Mutating a nanobody against a Paenibacillus DUF402 protein

A tryptophan in a loop near the N-terminus marks this site on the target, a DUF402 domain-containing protein from Paenibacillus. Arginines lie to either side of it, and the site extends across hydrophobic strands to an acidic helix.

Target sequence: MKQKIANRPHWSRIVQKRYYQRNVNDDVFEGYVSFLCLDKVREPLFVQYAEERICIAADGYTWLMLFPANRHHSITVMLDTQDQVLQWYFDIIKHMELNDEGVPVIHDLYLDLVLLPGGSYHILDEEELQEALDNGTIGTEDYEMAVQELESVRQSIENGNNPYVLHVQKYVELLRECRSI

Starting nanobody: QVQLVESGGGLVQAGDSLRLACAASGITSSLPAMGWFRQAPGKEREYIARIYTSDGSTYYADSVKGRYTISRDNAKNTAYLQMNSLKPEDTANYYCAAIEDYLFKKQESFYDYWGQGTQVTVSS

Predicted structure:
Amino acid sequence: MKQKIANRPHWSRIVQKRYYQRNVNDDVFEGYVSFLCLDKVREPLFVQYAEERICIAADGYTWLMLFPANRHHSITVMLDTQDQVLQWYFDIIKHMELNDEGVPVIHDLYLDLVLLPGGSYHILDEEELQEALDNGTIGTEDYEMAVQELESVRQSIENGNNPYVLHVQKYVELLRECRSI
Amino acid sequence: QVQLVESGGGLVQAGDSLRLACAASGITSSLPAMGWFRQAPGKEREYIARIYTSDGSTYYADSVKGRYTISRDNAKNTAYLQMNSLKPEDTANYYCAAIEDYLFKKQESFYDYWGQGTQVTVSS
Repeated sequence: MKQKIANRPHWSRIVQKRYYQRNVNDDVFEGYVSFLCLDKVREPLFVQYAEERICIAADGYTWLMLFPANRHHSITVMLDTQDQVLQWYFDIIKHMELNDEGVPVIHDLYLDLVLLPGGSYHILDEEELQEALDNGTIGTEDYEMAVQELESVRQSIENGNNPYVLHVQKYVELLRECRSI
Repeated sequence: QVQLVESGGGLVQAGDSLRLACAASGITSSLPAMGWFRQAPGKEREYIARIYTSDGSTYYADSVKGRYTISRDNAKNTAYLQMNSLKPEDTANYYCAAIEDYLFKKQESFYDYWGQGTQVTVSS
């Protein structure tokens, strides 16, 4: 099972970091909010989406992560040095759990969607899910759940109803409070 | 420091097979994924294949499906690329690459480490 750990303990691109985590239960979701402050990176990370090139990791950037409990998605919001949203990265997941240190760990189901502030979105690595089904790494139930969850996320974005997009500033303010303590 | 060293390149005839190896050293933790890319003269670098450490799952570019096989020896931190039925258009410099944090690496641009490359030349 592919895993992503919220504080990125093995990613040496991050030379210096701070990590904050809060349990939340509000009108948007119940679960965890994590903030990974990228104080110093070895080199900036650029990504290309069609005609757009975006820097998603650089000195002073923050990765704001939302881990809704009992859902099949998680969200990483990349913030620049002025806490402006660079992108929303939606992971489709089997589940989220806490490791022995209490840090969220997601179990990935291959599908991802990236939303850019201008409103365009991109679905990533769709063929990986099919190959995982074909080679027996996942079963039909996991495959169908992943496809259905991605479609639900996509429709919420197209309809303007995605709660993590609509309410992102609530969690940016929480980040500022965490940094003040 | 993680270092990737490719080996096994060379000059072969069309229809031949060749096996590339990529040895990873300086690892402080496991590498979640390793992959192969190639760059023909005057062209952009092209994704070939990827293998995940956790479940051994493999993914291939359409241009090489059915002819190339990626495998990995986790104990040696070495990835292999078996290339069969080689064609002159497979002529390229072949690069090994590795991902340190694998959920984000679903975009191939996120490979954290790269080898120096090994040349494969396929004559007609």

All structures and outcomes here are computed, and none has been checked by experiment. Numbering runs sequentially along each chain, without an antibody scheme. Every mutation is in the nanobody, and each design is built on and compared with the current lead, the best design so far.

Problem: How does the starting nanobody fare with S54D in CDR2 plus I99A and D101E in CDR3?

Solution: Predicted affinity rises sharply, and this design becomes the current lead. Glu101, like the shorter aspartate, forms a salt bridge with target Arg8 and rests against target Trp11. Position 54 still only grazes the target, and position 99 has no lasting contact. These similar contacts neither explain the gain nor single out a mutation.

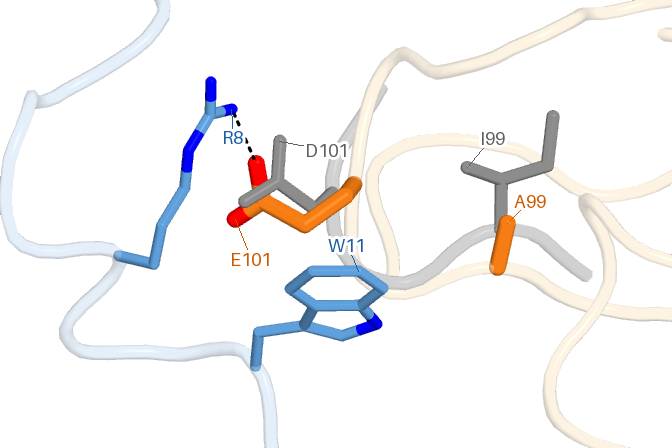
D101E and I99A near target Arg8 and Trp11, with old side chains gray, new ones orange and target residues blue. In every panel, a dashed line is a polar contact in that particular model; the text goes by what most predictions agree on, which may be fewer bonds.

Problem: What follows from D54Y in CDR2 with F104M and D112I in CDR3?

Solution: The design underperforms badly in silico and cannot be placed reliably on the target. In the lead, Phe104 lies against the target's Val47, Tyr49, Ile56, Tyr89 and Leu124. Nanobody Asp112 hydrogen-bonds to target Trp11 and pairs with target Arg13, which isoleucine's side chain cannot do, though the cause is not isolated.

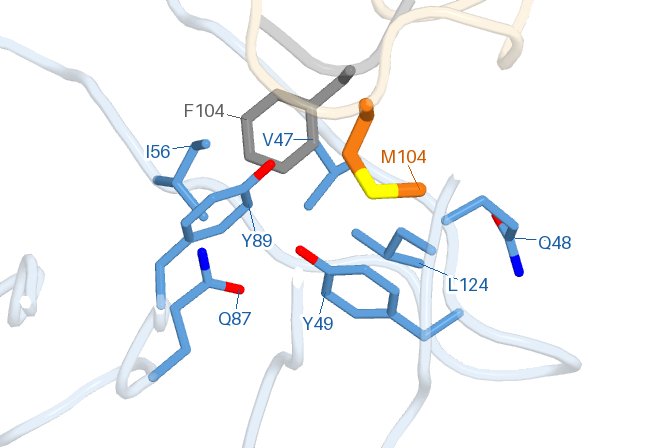
F104M beside target Val47, Tyr49, Ile56, Tyr89 and Leu124.

Problem: What does S109P in CDR3 do?

Solution: It ranks lower and is dropped. Proline keeps the backbone hydrogen bond to target Arg13 but loses serine's bond to the backbone of target Phe46. Having neither a hydroxyl nor an amide hydrogen, proline cannot donate that bond, which may account for the decline.

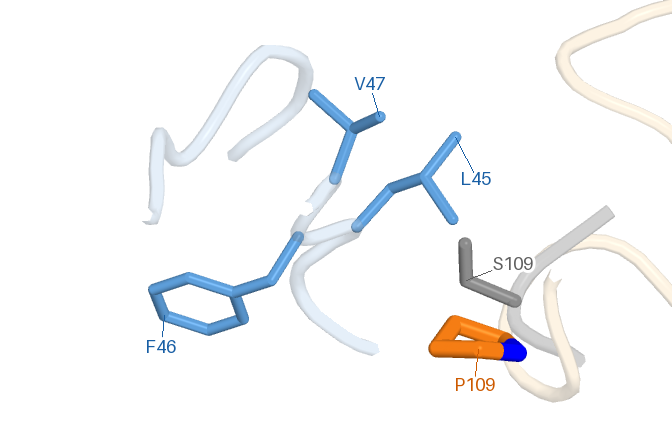
S109P beside target Leu45, Phe46 and Val47.

Problem: How does E101M in CDR3 compare?

Solution: Predicted affinity falls steeply. Methionine touches target Arg8 and Trp11, but the salt bridge with Arg8 is gone. Since the side chains are similar in length, the negative charge is probably what matters here, and Glu101 stays.

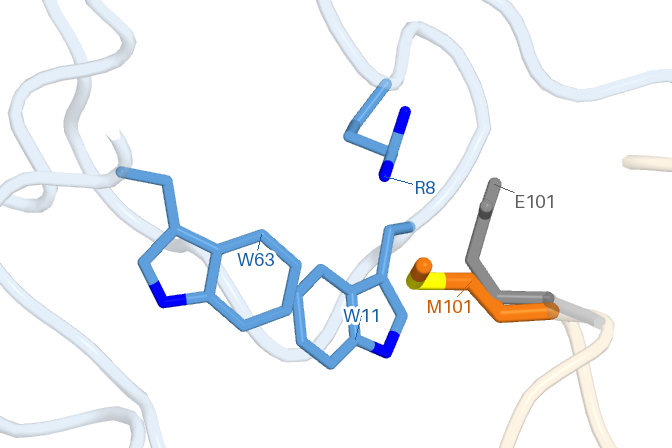
E101M near target Arg8, Trp11 and Trp63.

Problem: What happens when CDR3 takes E101I, Y102D and S109M together?

Solution: The combination is computed to be highly unfavorable, with no dependable binding arrangement. Isoleucine cannot reproduce Glu101's salt bridge to target Arg8, a likely contributor given E101M. The lead's Tyr102 also lies against target Lys2, and its Ser109 bonds to target Arg13 and Phe46, so the damage may be shared.

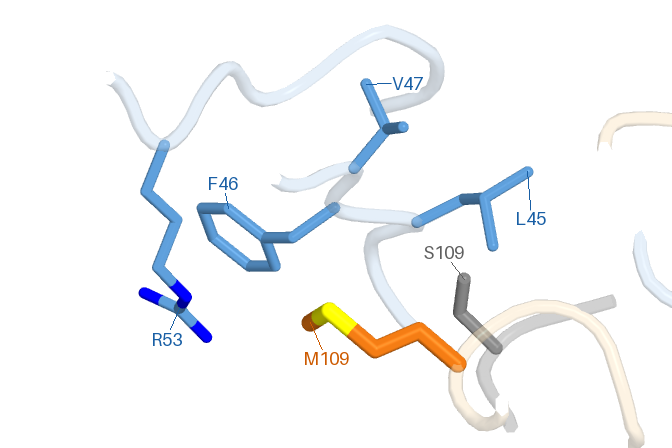
S109M near target Leu45, Phe46, Val47 and Arg53.

Problem: Where does Y111E in CDR3 rank?

Solution: It ranks far lower, although tyrosine only brushes target Arg13 and Glu111 gains a backbone hydrogen bond to it. Elsewhere, nanobody Tyr59 and Lys105 lose contact with target Glu128. The local contacts do not explain the drop; the aromatic ring may support the shape of CDR3.

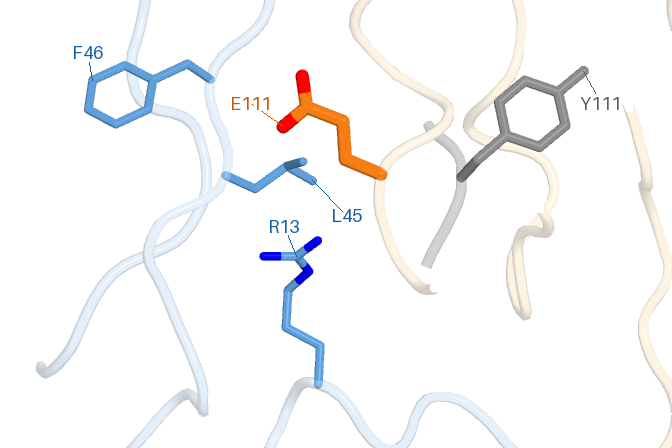
Y111E near target Arg13, Leu45 and Phe46.

Problem: What is the effect of P32V in CDR1?

Solution: The design outperforms the current lead in silico and replaces it. Neither proline nor valine makes steady contact with the target, so the effect is presumably indirect, perhaps through a less constrained backbone. Nanobody Asp55 gains a salt bridge with target Lys2 and Glu101 adds packing against target Arg8, while Phe104 and Lys105 shed some contacts.

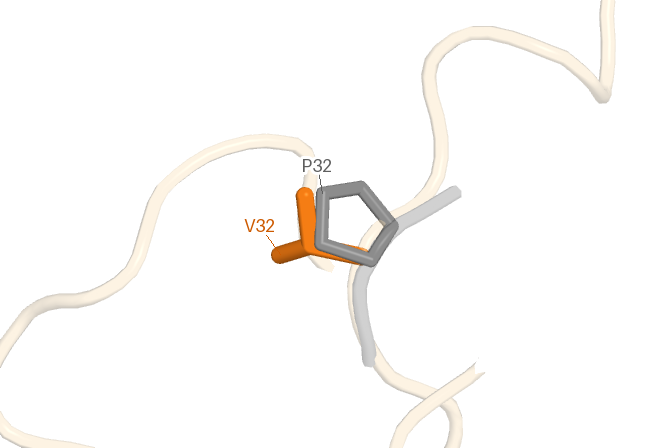
P32V, with no target residue close enough to be drawn.

Problem: How does K105L in CDR3 change the prediction?

Solution: Predicted affinity rises, and the mutation is kept. Lysine forms salt bridges with target Asp125 and Glu128, whereas leucine has no regular partner on the target. Nanobody Phe110 gains contact with target Phe46. Salt bridges may barely repay the cost of displacing water, and leucine may suit the loop better, but the contacts alone do not account for the gain.

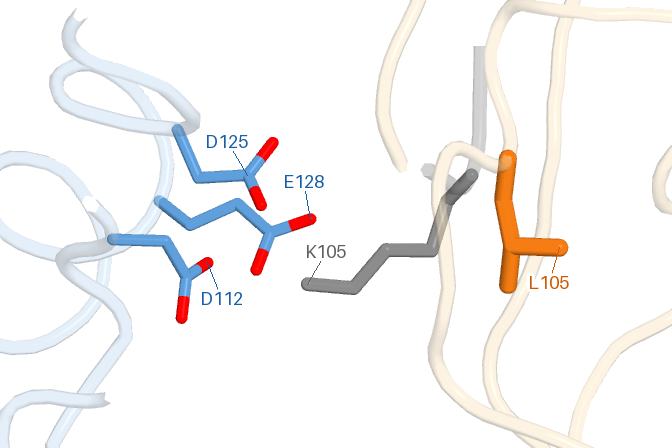
K105L near the target's Asp112, Asp125 and Glu128.

Problem: What does F104M in CDR3 do on its own?

Solution: The ranking is essentially unchanged, so Phe104 stays. Methionine meets the same target residues, Val47, Tyr49, Tyr89 and Leu124, suggesting that a long, flexible hydrophobic chain can stand in for the ring. The earlier setback therefore more likely involves D54Y or D112I, although the lead has changed since then.

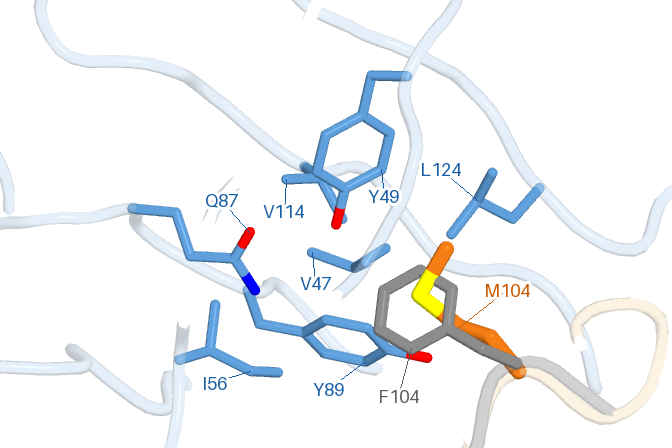
F104M among target Val47, Tyr49, Tyr89 and Leu124.

Problem: How do F104Y and S109P in CDR3 perform together?

Solution: The pair is computed to be favorable and joins the current lead. Tyr104 retains phenylalanine's hydrophobic contacts, and its hydroxyl adds hydrogen bonds to target Tyr49 and Gln87. Pro109 keeps the backbone bond to target Arg13, and in this lead serine has no bond to target Phe46 left to lose. The hydroxyl is a plausible source of the gain, but F104Y is not tested alone.

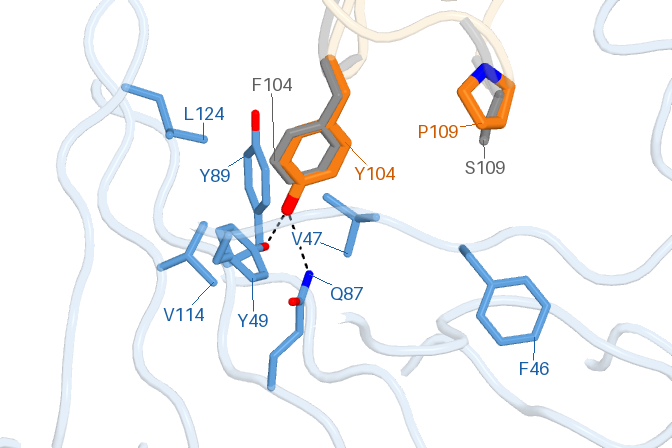
F104Y and S109P near target Phe46, Val47, Tyr49, Gln87 and Tyr89.

Problem: What comes of E100A, L103V and Y104F, all in CDR3?

Solution: The design ranks far below the lead. Ala100 touches target His10 but gives up glutamate's contact with target Trp11 and hydrogen bonds to target Ser12. The shorter Val103 does not reach target Trp63 and Tyr89 as leucine does, and Phe104 lacks the bonds to target Tyr49 and Gln87. Any of these losses could contribute.

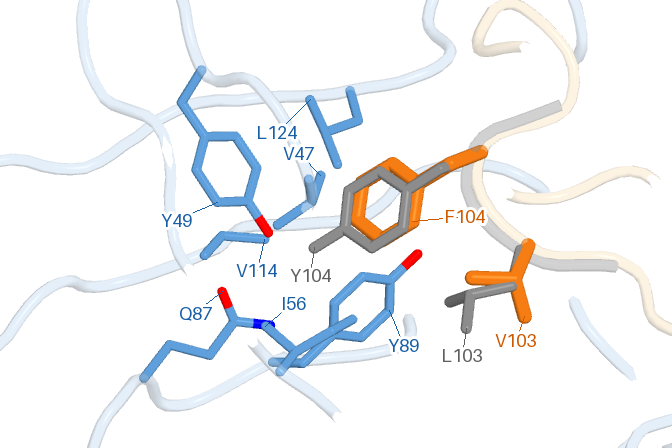
Y104F and L103V near target Val47, Tyr49, Gln87 and Tyr89.

Problem: How does CDR3 respond to Y104N with P109E?

Solution: Predicted affinity falls a long way. Small, polar Asn104 merely skims target Val47, abandoning the hydrophobic patch that tyrosine covers, and nanobody Leu103 loses target Trp63 and Tyr89. Glu109 adds contact with target Phe46 and a salt bridge to target Arg53, apparently too little to compensate.

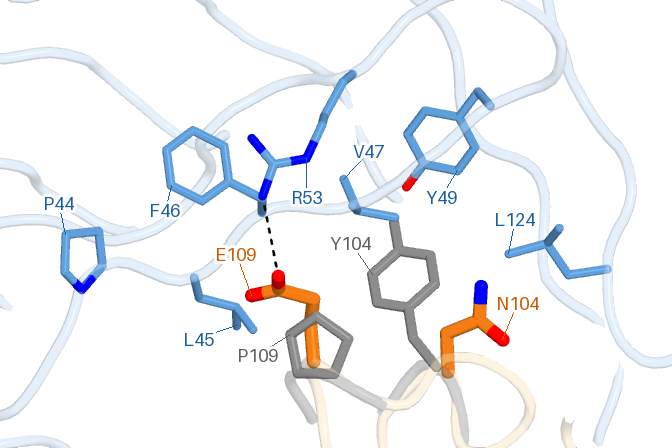
Y104N and P109E near target Phe46, Val47, Tyr49 and Arg53.

Problem: What is the result of Y104I, F110Y and D112K in CDR3?

Solution: The design underperforms severely in silico, and its position on the target is uncertain. Isoleucine lacks Tyr104's ring and hydroxyl. Phe110, which nestles against target Leu45, Phe46, Val47 and Ile56, acquires a polar group, and Lys112 may repel target Arg13 where aspartate attracts it. These effects cannot be separated.

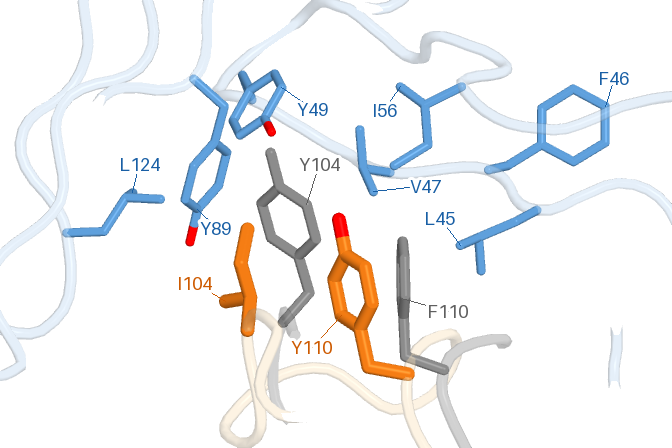
Y104I and F110Y near target Leu45, Phe46, Val47, Tyr49 and Ile56.

Problem: How do E101D and Y104G in CDR3 compare with the lead?

Solution: They are computed to be strongly unfavorable. Asp101 preserves the contacts with target Arg8 and Trp11, including the salt bridge. Gly104 has no side chain to cover the hydrophobic patch or bond to target Tyr49 and Gln87, making it the likelier cause.

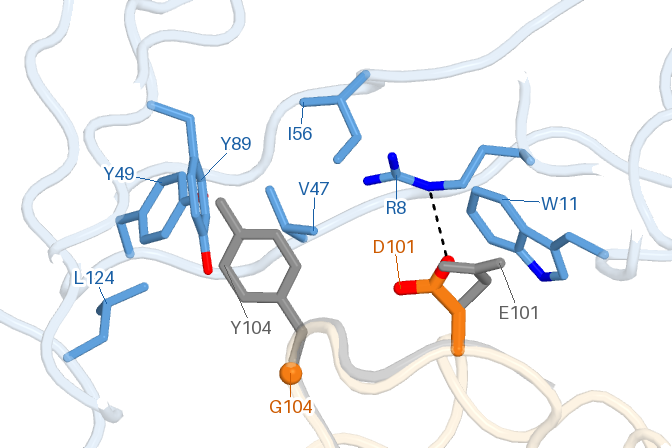
Y104G and E101D near target Arg8, Trp11, Val47, Tyr49 and Tyr89.

Problem: What does D112E in CDR3 do?

Solution: Predicted affinity holds about level, and nanobody Asp112 is retained. Glutamate keeps the hydrogen bond to target Trp11 and the salt bridge with target Arg13, adding some packing against the arginine. Either acid seems to serve.

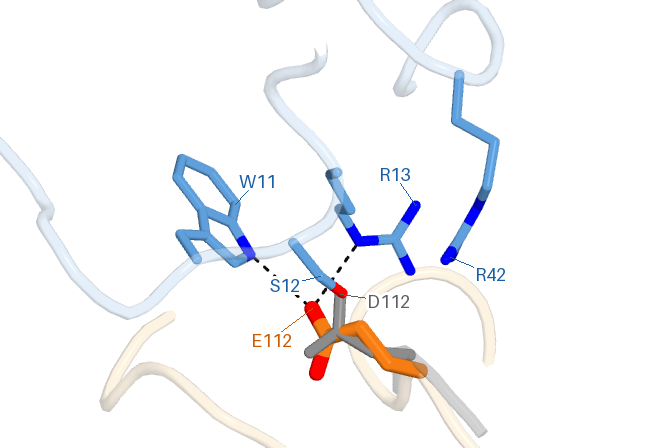
D112E near target Trp11, Ser12, Arg13 and Arg42.

Problem: Where does D54S in CDR2 with P109E in CDR3 rank?

Solution: It roughly ties with the lead, which stays. Ser54 loses only glancing contact with target Met1 and Lys2. Glu109 gains contacts with target Leu45 and Phe46 and a salt bridge to target Arg53, while nanobody Asp112 loses its bridge to target Arg13. Gains and losses may cancel, and the tolerance of Glu109 points to Y104N as the trouble in their earlier pairing.

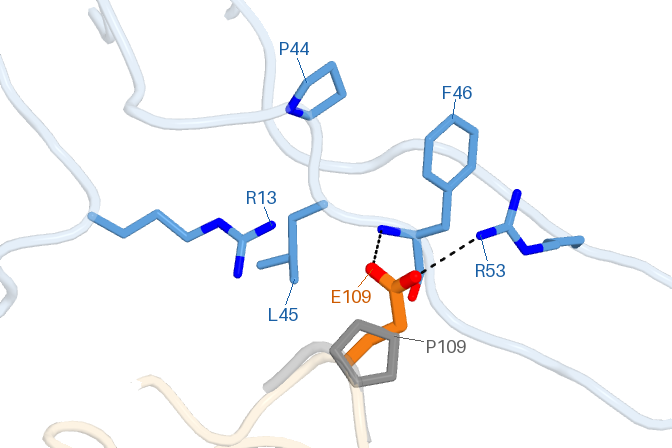
P109E near target Arg13, Leu45, Phe46 and Arg53.

Problem: What follows from Y52D in CDR2 with E100D in CDR3?

Solution: The design performs about as well as the lead in silico and is not adopted. Asp100 keeps glutamate's contacts with target Trp11 and Ser12 and also touches target His10. Asp52 trades tyrosine's packing and hydrogen bond with target Glu128 for a salt bridge to target Lys2. CDR2 gains further bridges to that lysine but loses contacts with the acidic helix, apparently an even exchange.

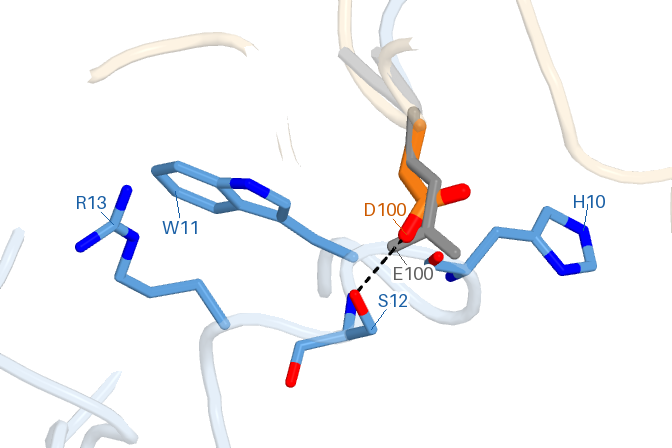
E100D beside target His10, Trp11, Ser12 and Arg13.

The best design overall carries P32V, S54D, I99A, D101E, F104Y, K105L and S109P. It ranks far above the starting nanobody, and its interface is predicted with confidence.

Final nanobody: QVQLVESGGGLVQAGDSLRLACAASGITSSLVAMGWFRQAPGKEREYIARIYTDDGSTYYADSVKGRYTISRDNAKNTAYLQMNSLKPEDTANYYCAAAEEYLYLKQEPFYDYWGQGTQVTVSS

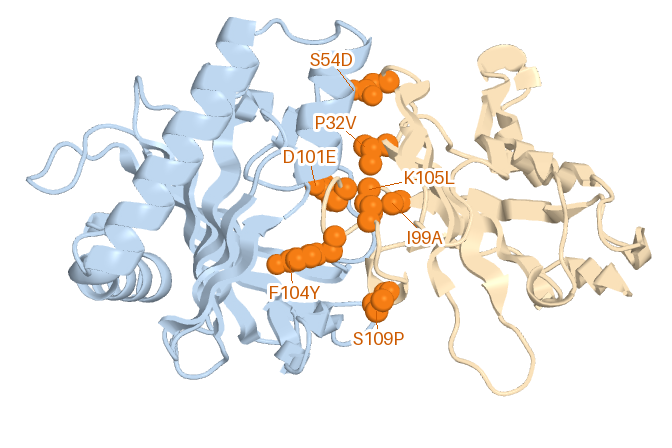
The final complex, with the target pale blue, the nanobody pale orange and side chains that differ from the start as orange spheres.

Against this target, the predictions favor a CDR3 that offers acids to the N-terminal loop: nanobody position 101 for target Arg8, position 100 for target Ser12, and position 112 for target Trp11 and Arg13. The target's strands call for hydrophobic bulk at nanobody position 104, ideally a tyrosine that also bonds to target Tyr49 and Gln87, with Leu103 and Phe110 alongside. In CDR2, Arg50, Tyr52 and Tyr59 engage the target's acidic helix, though this region appears more adaptable.

Nanobody Val32, Leu105 and Tyr111 are favored despite little direct contact, while the preference at position 109 depends on the accompanying mutations. The predictions argue against removing the charge at 101, placing a small residue at 104, or swapping Tyr111 for glutamate. Losing the acid at 100 or 112 also looks risky, although those mutations appear only in combinations.